Engineer: The site on our target, a bacterial pyridoxamine 5'-phosphate oxidase N-terminal domain-containing protein, mixes exposed aromatic and aliphatic side chains with polar groups and open backbone. How does a helical minibinder cover the greasy parts without burying polar atoms unpaired?

The target is: MATLEMILNEAHTAVLATVDEKGRPHLRWMTPALIGGREGAVFAVTSPGFDKTRQLEKHPEVEWLFQTPLLDTVVMARGKINVLDNPSILAEVLESLGPYMHSFWRLQGEARDLVVLETIIEEAVCYWPLKGRKEVVSGW

The 81-residue starting binder is: HLSPEEREFYRIQEELLKERLAYFRDMLREERRVFSEAIAKAKRENSPEAAELEELHREADQYIQRQIAETKKALKFVRSQ

Predicted structure:
């Protein structure tokens, strides 16, 4: 968790891999957040137009790729994603993004209802590409 | 001297970073649109929030432009490998 927090403080974004109804993988950049008191989970906000919730309910297995801008630390985290319609959790995620990005996402949400993506992490691998070093992390 | 695996890693990173750049460029366009609309509305209504919205707009715009600049630096680094 400390390594992931460091990466997010530097990078601010990560890639989310999902599987559609036909079993095809899709990648996209997201702005994830970690919330104190909700350890073992990665959160993000998105519009309802982000993949149908039915697709995620059918194929909740996902992977996140976190990396520093200069690629000296990489984390690959696997887990299961939930789509949450919970105003309290949405507010917590928006607060973690800082006041200007909070206002940006809130203004977006007023025009396009926002949802929270919660990924419960089951396994992570930390990789240091320039050192050729790799560590598997299990148990959160 | 990079191994074949290291070369492939940097090739994939170049493609991901190009997509990151597009992601932030889209975010910049959206940020400018939503704040411009909100500021215009606040000004039409003589709302005291107009000044706060302008400040938040400046901060969001600066943040996103920094991310674009950092992504360009990372692309330069990856391409030099």

Analyst: The structures are computed, as is every verdict on binding, and none is measured. Each candidate is compared with its parent, the best design so far.

Engineer: Take Tyr10→Phe in the binder's first helix. The tyrosine only grazes target Leu130.

Analyst: Predicted binding is unchanged. The phenylalanine rests against target Leu71, and the hydroxyl seems dispensable. The parent stays.

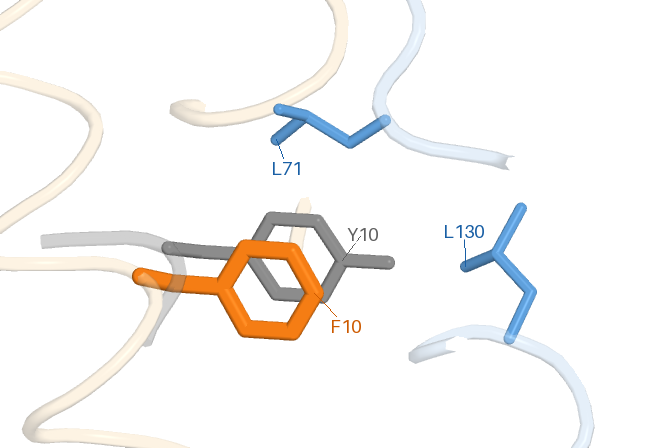
Tyr10→Phe near target Leu71 and Leu130, with the old side chain gray, the new one orange and target residues blue. Here and below, any dashes link polar atoms that lie close in one sampled model; the text counts only contacts that most of the models share.

Engineer: What about Val34→Ser? That first-helix valine lies against target Phe104 and Leu107.

Analyst: It ranks about level, so valine stays. Serine keeps Leu107, loses Phe104 and hydrogen-bonds to target Gln108, perhaps an even trade of packing for polar contact.

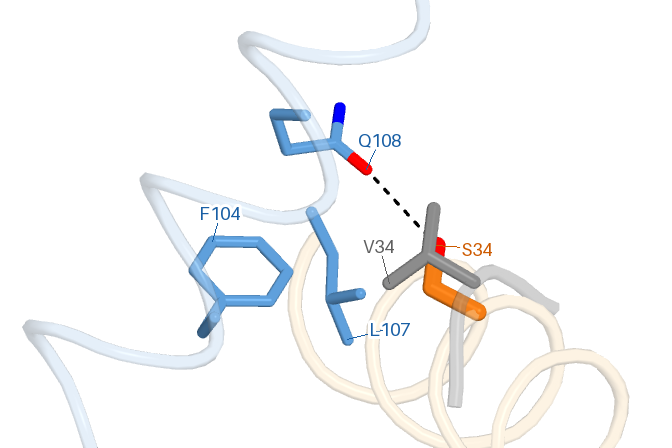
Val34→Ser with target Phe104, Leu107 and Gln108.

Engineer: And Arg33→Asp + Glu70→Asn? Arg33, in the first helix, has no lasting target contact, while Glu70, in the second, brushes target Pro69.

Analyst: Expected affinity holds steady, and neither is kept. Neither new residue engages the target, and binder Met27 loses target Met101. The replaced side chains probably contribute little.

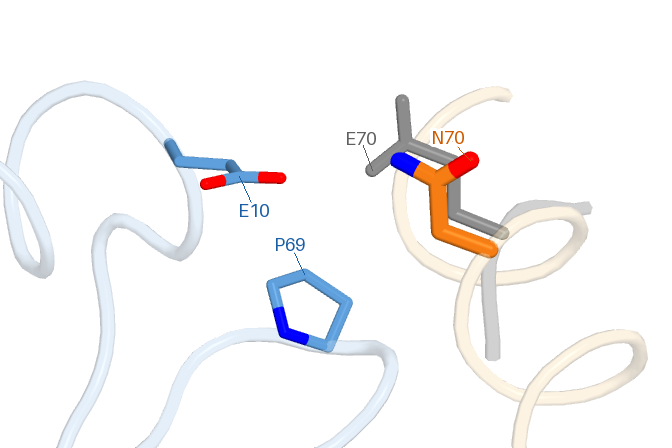
Glu70→Asn with target Glu10 and Pro69.

Engineer: Consider Gln13→Met + Arg20→Gln, both in the first helix. Gln13 hydrogen-bonds to target Gln67 and touches Leu71. Arg20 hydrogen-bonds to target Thr13 and the Ala11 backbone, and lies against Trp29.

Analyst: This candidate is less likely to bind, by the model, and is dropped. It has no reliable docked arrangement to inspect. Lost hydrogen bonds are a plausible cause, but I can't separate the two substitutions.

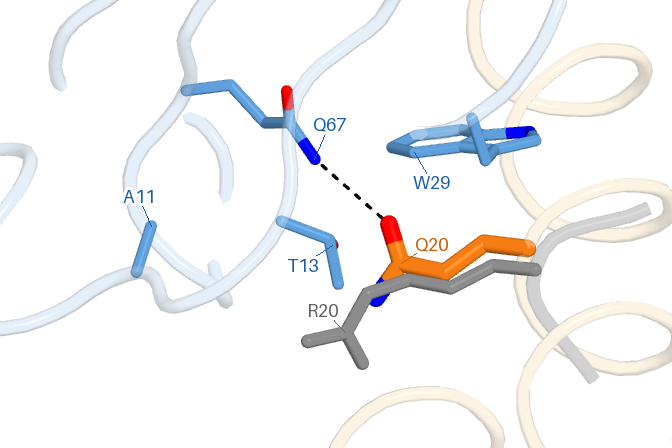
Arg20→Gln with target Ala11, Thr13, Trp29 and Gln67.

Engineer: How does Ala60→Leu fare? The alanine, in the second helix, sits against target Tyr100.

Analyst: Predicted binding is greatly improved, and this becomes the parent. Leucine keeps Tyr100 and also reaches target Phe104. Its branched side chain probably fills space beside these rings that a methyl group leaves open, burying more hydrophobic surface.

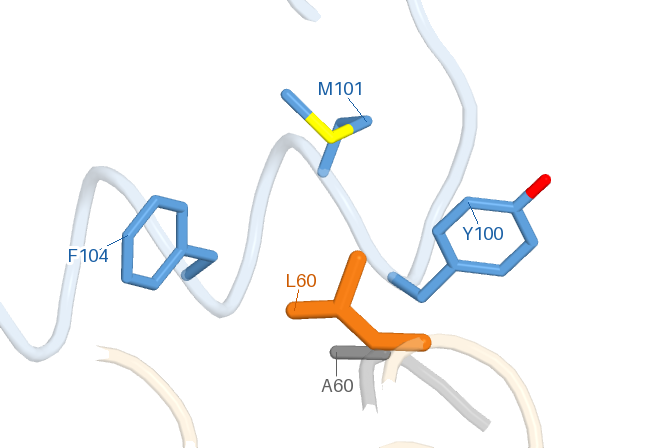
Ala60→Leu with target Tyr100, Met101 and Phe104.

Engineer: With Leu60 in place, what does Tyr10→Phe do? The tyrosine still just skims target Leu130.

Analyst: The ranking is again about the same. Phenylalanine meets target Leu71 as before, suggesting either ring will serve. Tyrosine remains.

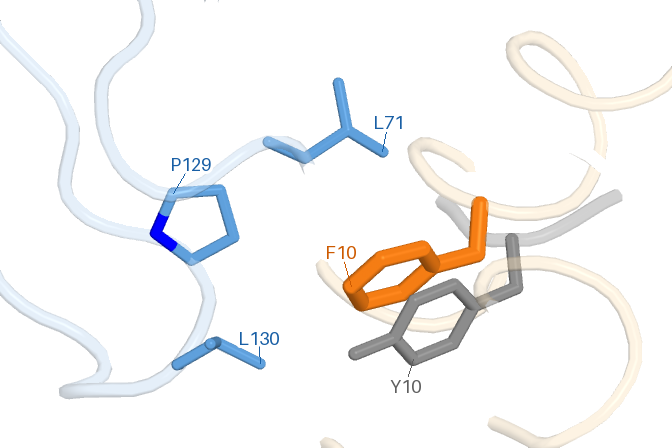
Tyr10→Phe with target Leu71, Pro129 and Leu130.

Engineer: Now Glu59→Gly, where the second-helix glutamate leans on target Tyr100.

Analyst: Predicted binding is preserved, and the parent stands. Glycine hardly reaches Tyr100, binder Val34 and Phe35 lose target Phe104, and binder Leu56 loses target Pro99. The contacts don't explain why those losses are tolerated.

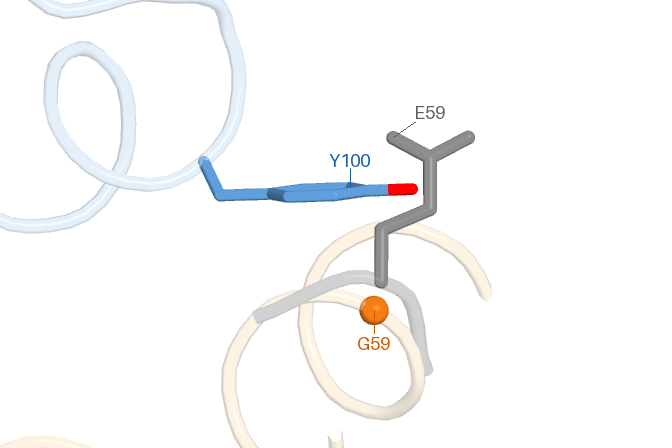
Glu59→Gly beside target Tyr100.

Engineer: What of Glu31→Phe + Glu70→Leu? Glu31, in the first helix, rests on target Phe104, and Glu70 has no stable contact in this parent.

Analyst: The pair is expected to reduce affinity sharply, so it is discarded. The model can't place this binder with confidence. A bulky ring might crowd Phe104, but either substitution could be responsible.

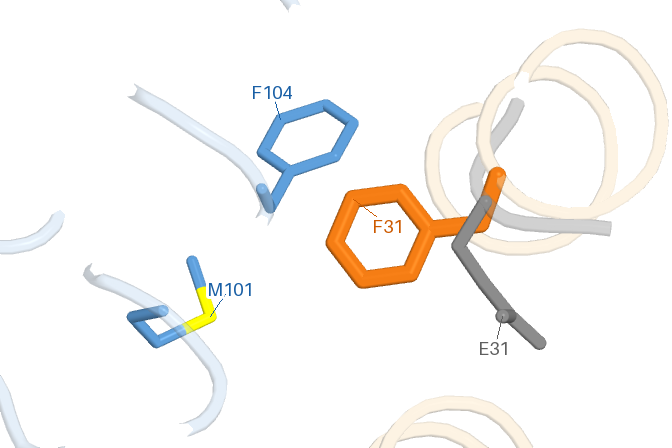
Glu31→Phe with target Met101 and Phe104.

Engineer: Take Arg20→His + Tyr23→Phe, a helical turn apart. Arg20 has its links to target Ala11, Thr13 and Trp29. Tyr23 touches Thr13 and Trp29 and hydrogen-bonds to target Thr31.

Analyst: It ranks far lower, and both originals stay. Histidine keeps Thr13 and Trp29 but misses the Ala11 backbone, while phenylalanine retains only Trp29. Arginine's reach and tyrosine's hydroxyl may both matter, though this pair can't apportion the loss.

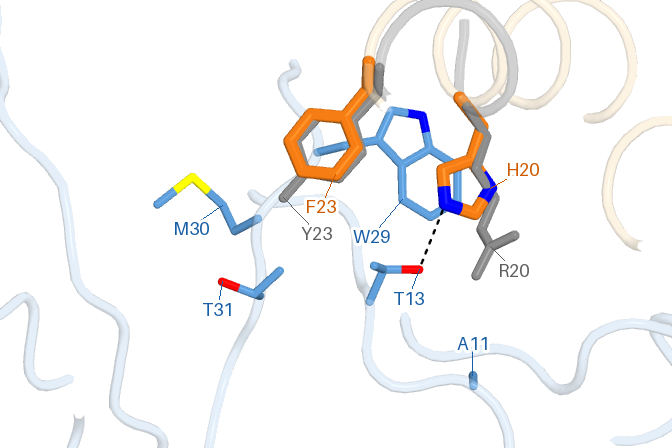
Arg20→His + Tyr23→Phe with target Ala11, Thr13, Trp29, Met30 and Thr31.

Engineer: And Tyr63→Met? This second-helix ring lies against target His12 and Tyr100.

Analyst: That is expected to be a weaker binder, and isn't adopted. Methionine touches both residues, and binder Gln67 gains contact with His12. I infer that a flexible chain fits there less well than a flat ring.

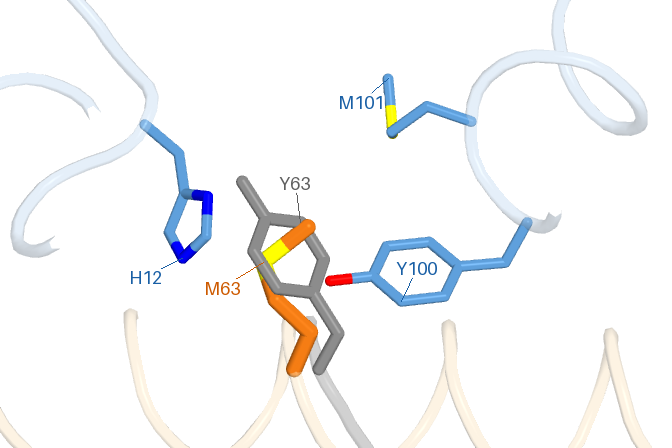
Tyr63→Met with target His12, Tyr100 and Met101.

Engineer: What about Tyr63→Glu, replacing the same ring against His12 and Tyr100?

Analyst: Predicted binding is much reduced, so tyrosine stays. Glutamate hydrogen-bonds to His12, which binder Gln67 again touches, but gives up the packing on both target rings. The bond probably can't repay that loss and the cost of partly burying a charge.

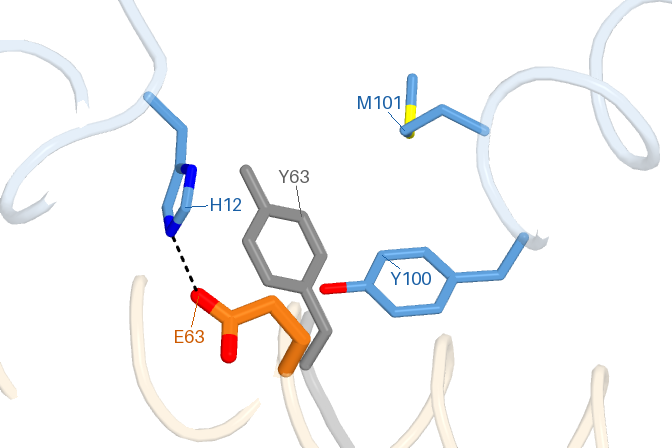
Tyr63→Glu with target His12, Tyr100 and Met101.

Engineer: Consider Gln13→Glu. The glutamine hydrogen-bonds to target Gln67 and lies on Leu71.

Analyst: The model finds it about as likely to bind, so the parent holds. Glutamate keeps both contacts, presumably because it has a similar shape and can also accept a hydrogen bond.

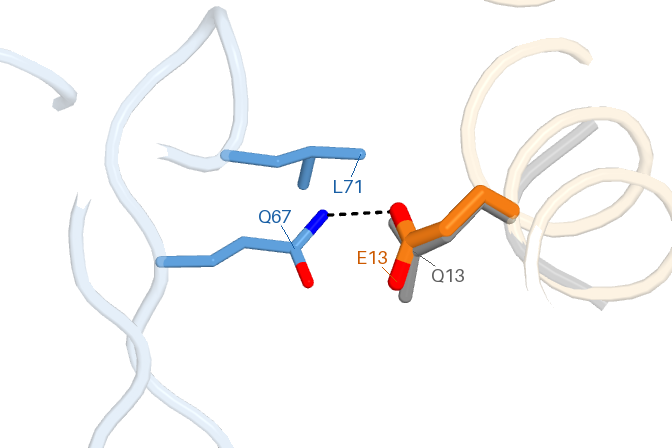
Gln13→Glu with target Gln67 and Leu71.

Engineer: How about Ala74→Ser, in the second helix? The alanine makes glancing contact with target Pro69.

Analyst: It ranks higher and becomes the parent. Serine hydrogen-bonds to the Pro69 backbone, likely satisfying an exposed loop carbonyl with little added bulk. Binder Gln67 also meets target His12, but it does so in lower-ranked candidates too.

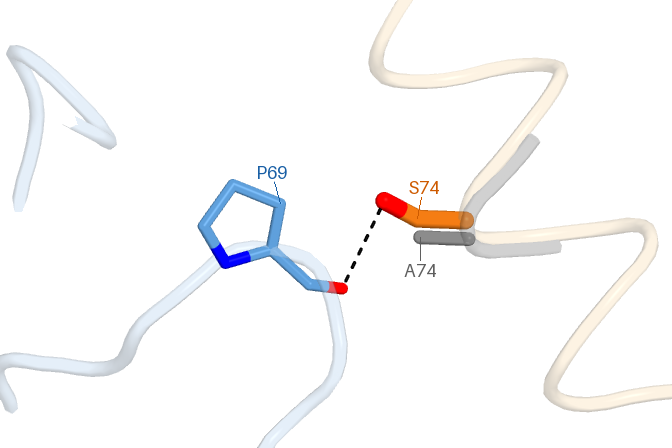
Ala74→Ser beside target Pro69.

Engineer: Now Glu6→Gln + Glu59→Gly. Glu6, early in the first helix, has no persistent target contact, and Glu59 rests on target Tyr100.

Analyst: Together they are expected to enhance affinity, and both are carried forward. Gln6 hydrogen-bonds to the target's Pro129 backbone and touches Gly132, while Gly59 only skims Tyr100. Binder Glu5 gains a salt bridge to target Lys134, and binder Leu16 and Met27 pick up target Val15 and Met101, respectively. Binder Val34 and Phe35 lose Phe104, and Tyr63 loses Tyr100.

An amide can donate a hydrogen bond to a backbone carbonyl, which a carboxylate cannot. Since Glu59→Gly alone was neutral in an earlier parent, Gln6 is the likelier contributor, though it is never tested alone.

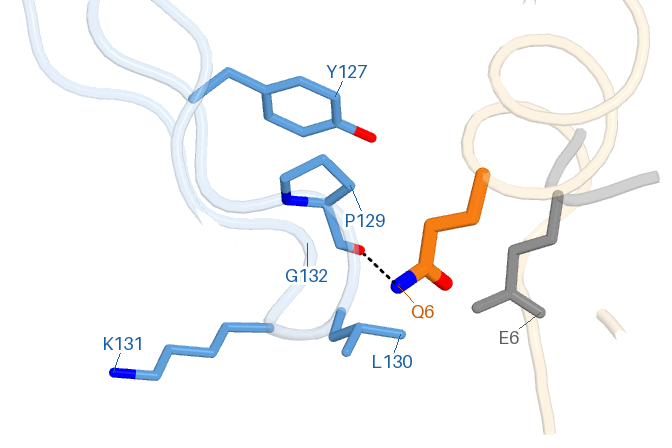
Glu6→Gln with target Tyr127, Pro129, Leu130, Lys131 and Gly132.

Engineer: What does Tyr63→Phe do? In this parent the tyrosine lies against target His12 only.

Analyst: Predicted binding is unchanged, and tyrosine is retained. Phenylalanine keeps His12, and binder Val34 regains target Phe104. Set beside methionine and glutamate, this suggests the ring matters more than its hydroxyl.

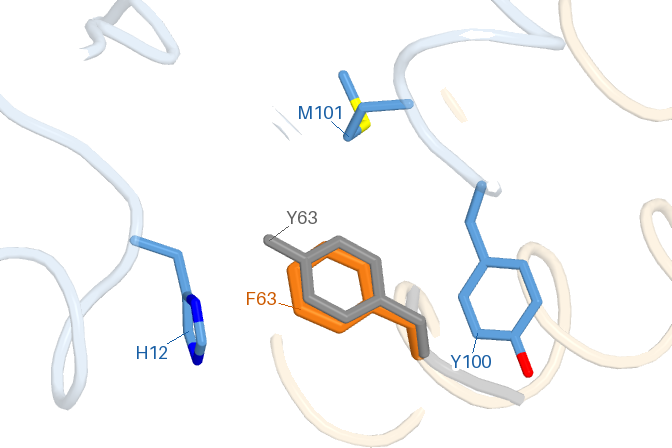
Tyr63→Phe with target His12, Tyr100 and Met101.

Engineer: And Gln62→Arg? That second-helix glutamine has no consistent target contact.

Analyst: It ranks alongside the parent, which stays. Arginine finds no partner either, probably leaving its charge in solvent. Binder Gln6 loses its touch on target Gly132 without evident cost.

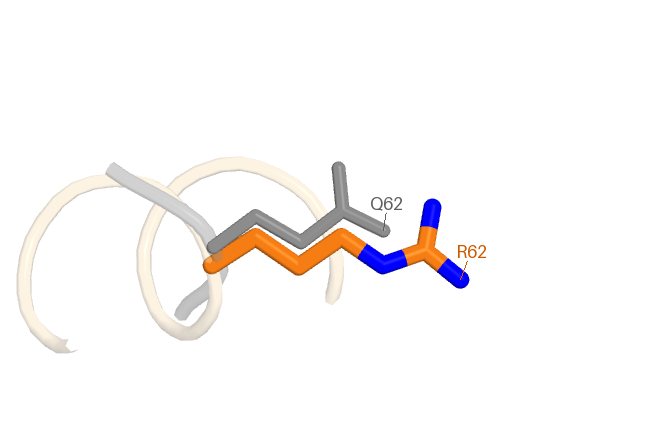
Gln62→Arg, with no target residue close enough to draw.

Engineer: Take Tyr23→Leu. The tyrosine now lies against target Trp29 and Met30, and hydrogen-bonds to both the side chain and backbone of Thr31.

Analyst: The substitution is expected to reduce affinity and is left out. Leucine just brushes Trp29, although binder Phe77 gains target Leu130. Like phenylalanine earlier, leucine cannot hydrogen-bond to Thr31, and it also lacks the ring's broad face. Both shortcomings may contribute.

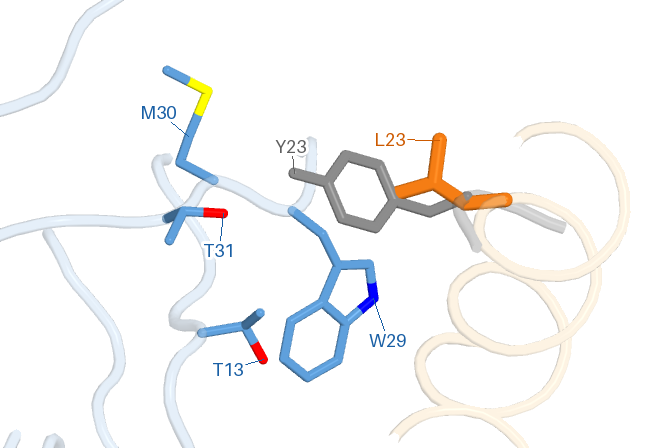
Tyr23→Leu with target Thr13, Trp29, Met30 and Thr31.

Engineer: Which design comes out best overall?

Analyst: The one carrying Glu6→Gln + Glu59→Gly + Ala60→Leu + Ala74→Ser. It ranks far above the start, with a confidently predicted interface.

Its sequence is: HLSPEQREFYRIQEELLKERLAYFRDMLREERRVFSEAIAKAKRENSPEAAELEELHRGLDQYIQRQIAETKKSLKFVRSQ

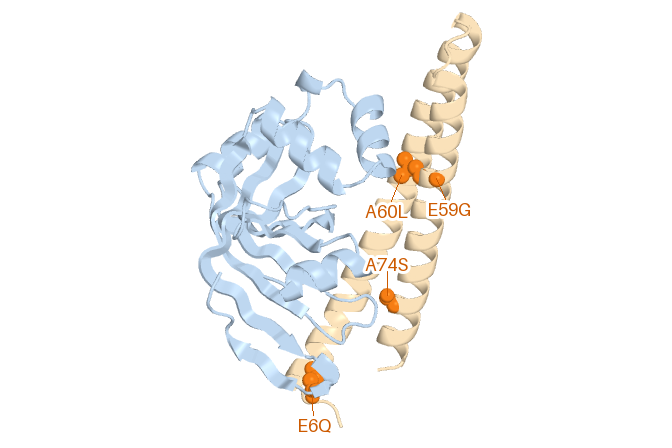
The final complex, with the target pale blue, the binder pale orange and side chains that differ from the start as orange spheres.

Engineer: So what does this target want from a binder?

Analyst: The predictions favor hydrophobic cover for the target's helical patch. Leucine at binder position 60, against Tyr100 and Phe104, gives the largest gain, with binder Met27, Val34, Phe35 and Leu56 covering the surrounding surface. Position 63 prefers an aromatic ring against target His12.

Around the target's strands and loops, they favor well-placed hydrogen bonds. That means tyrosine at 23 for Thr31, a small hydroxyl at 74 for the Pro69 backbone, and glutamine or glutamate at 13 for target Gln67. With less certainty, since they only change in pairs, it also means arginine at 20 for Ala11 and Thr13, and glutamine at 6 for the Pro129 backbone.

Binder positions 10, 33, 34, 59 and 62 tolerate the substitutions tried. The predictions argue against methionine and especially glutamate at 63, leucine at 23, and the pairs that replace Arg20 or put phenylalanine at 31 with leucine at 70.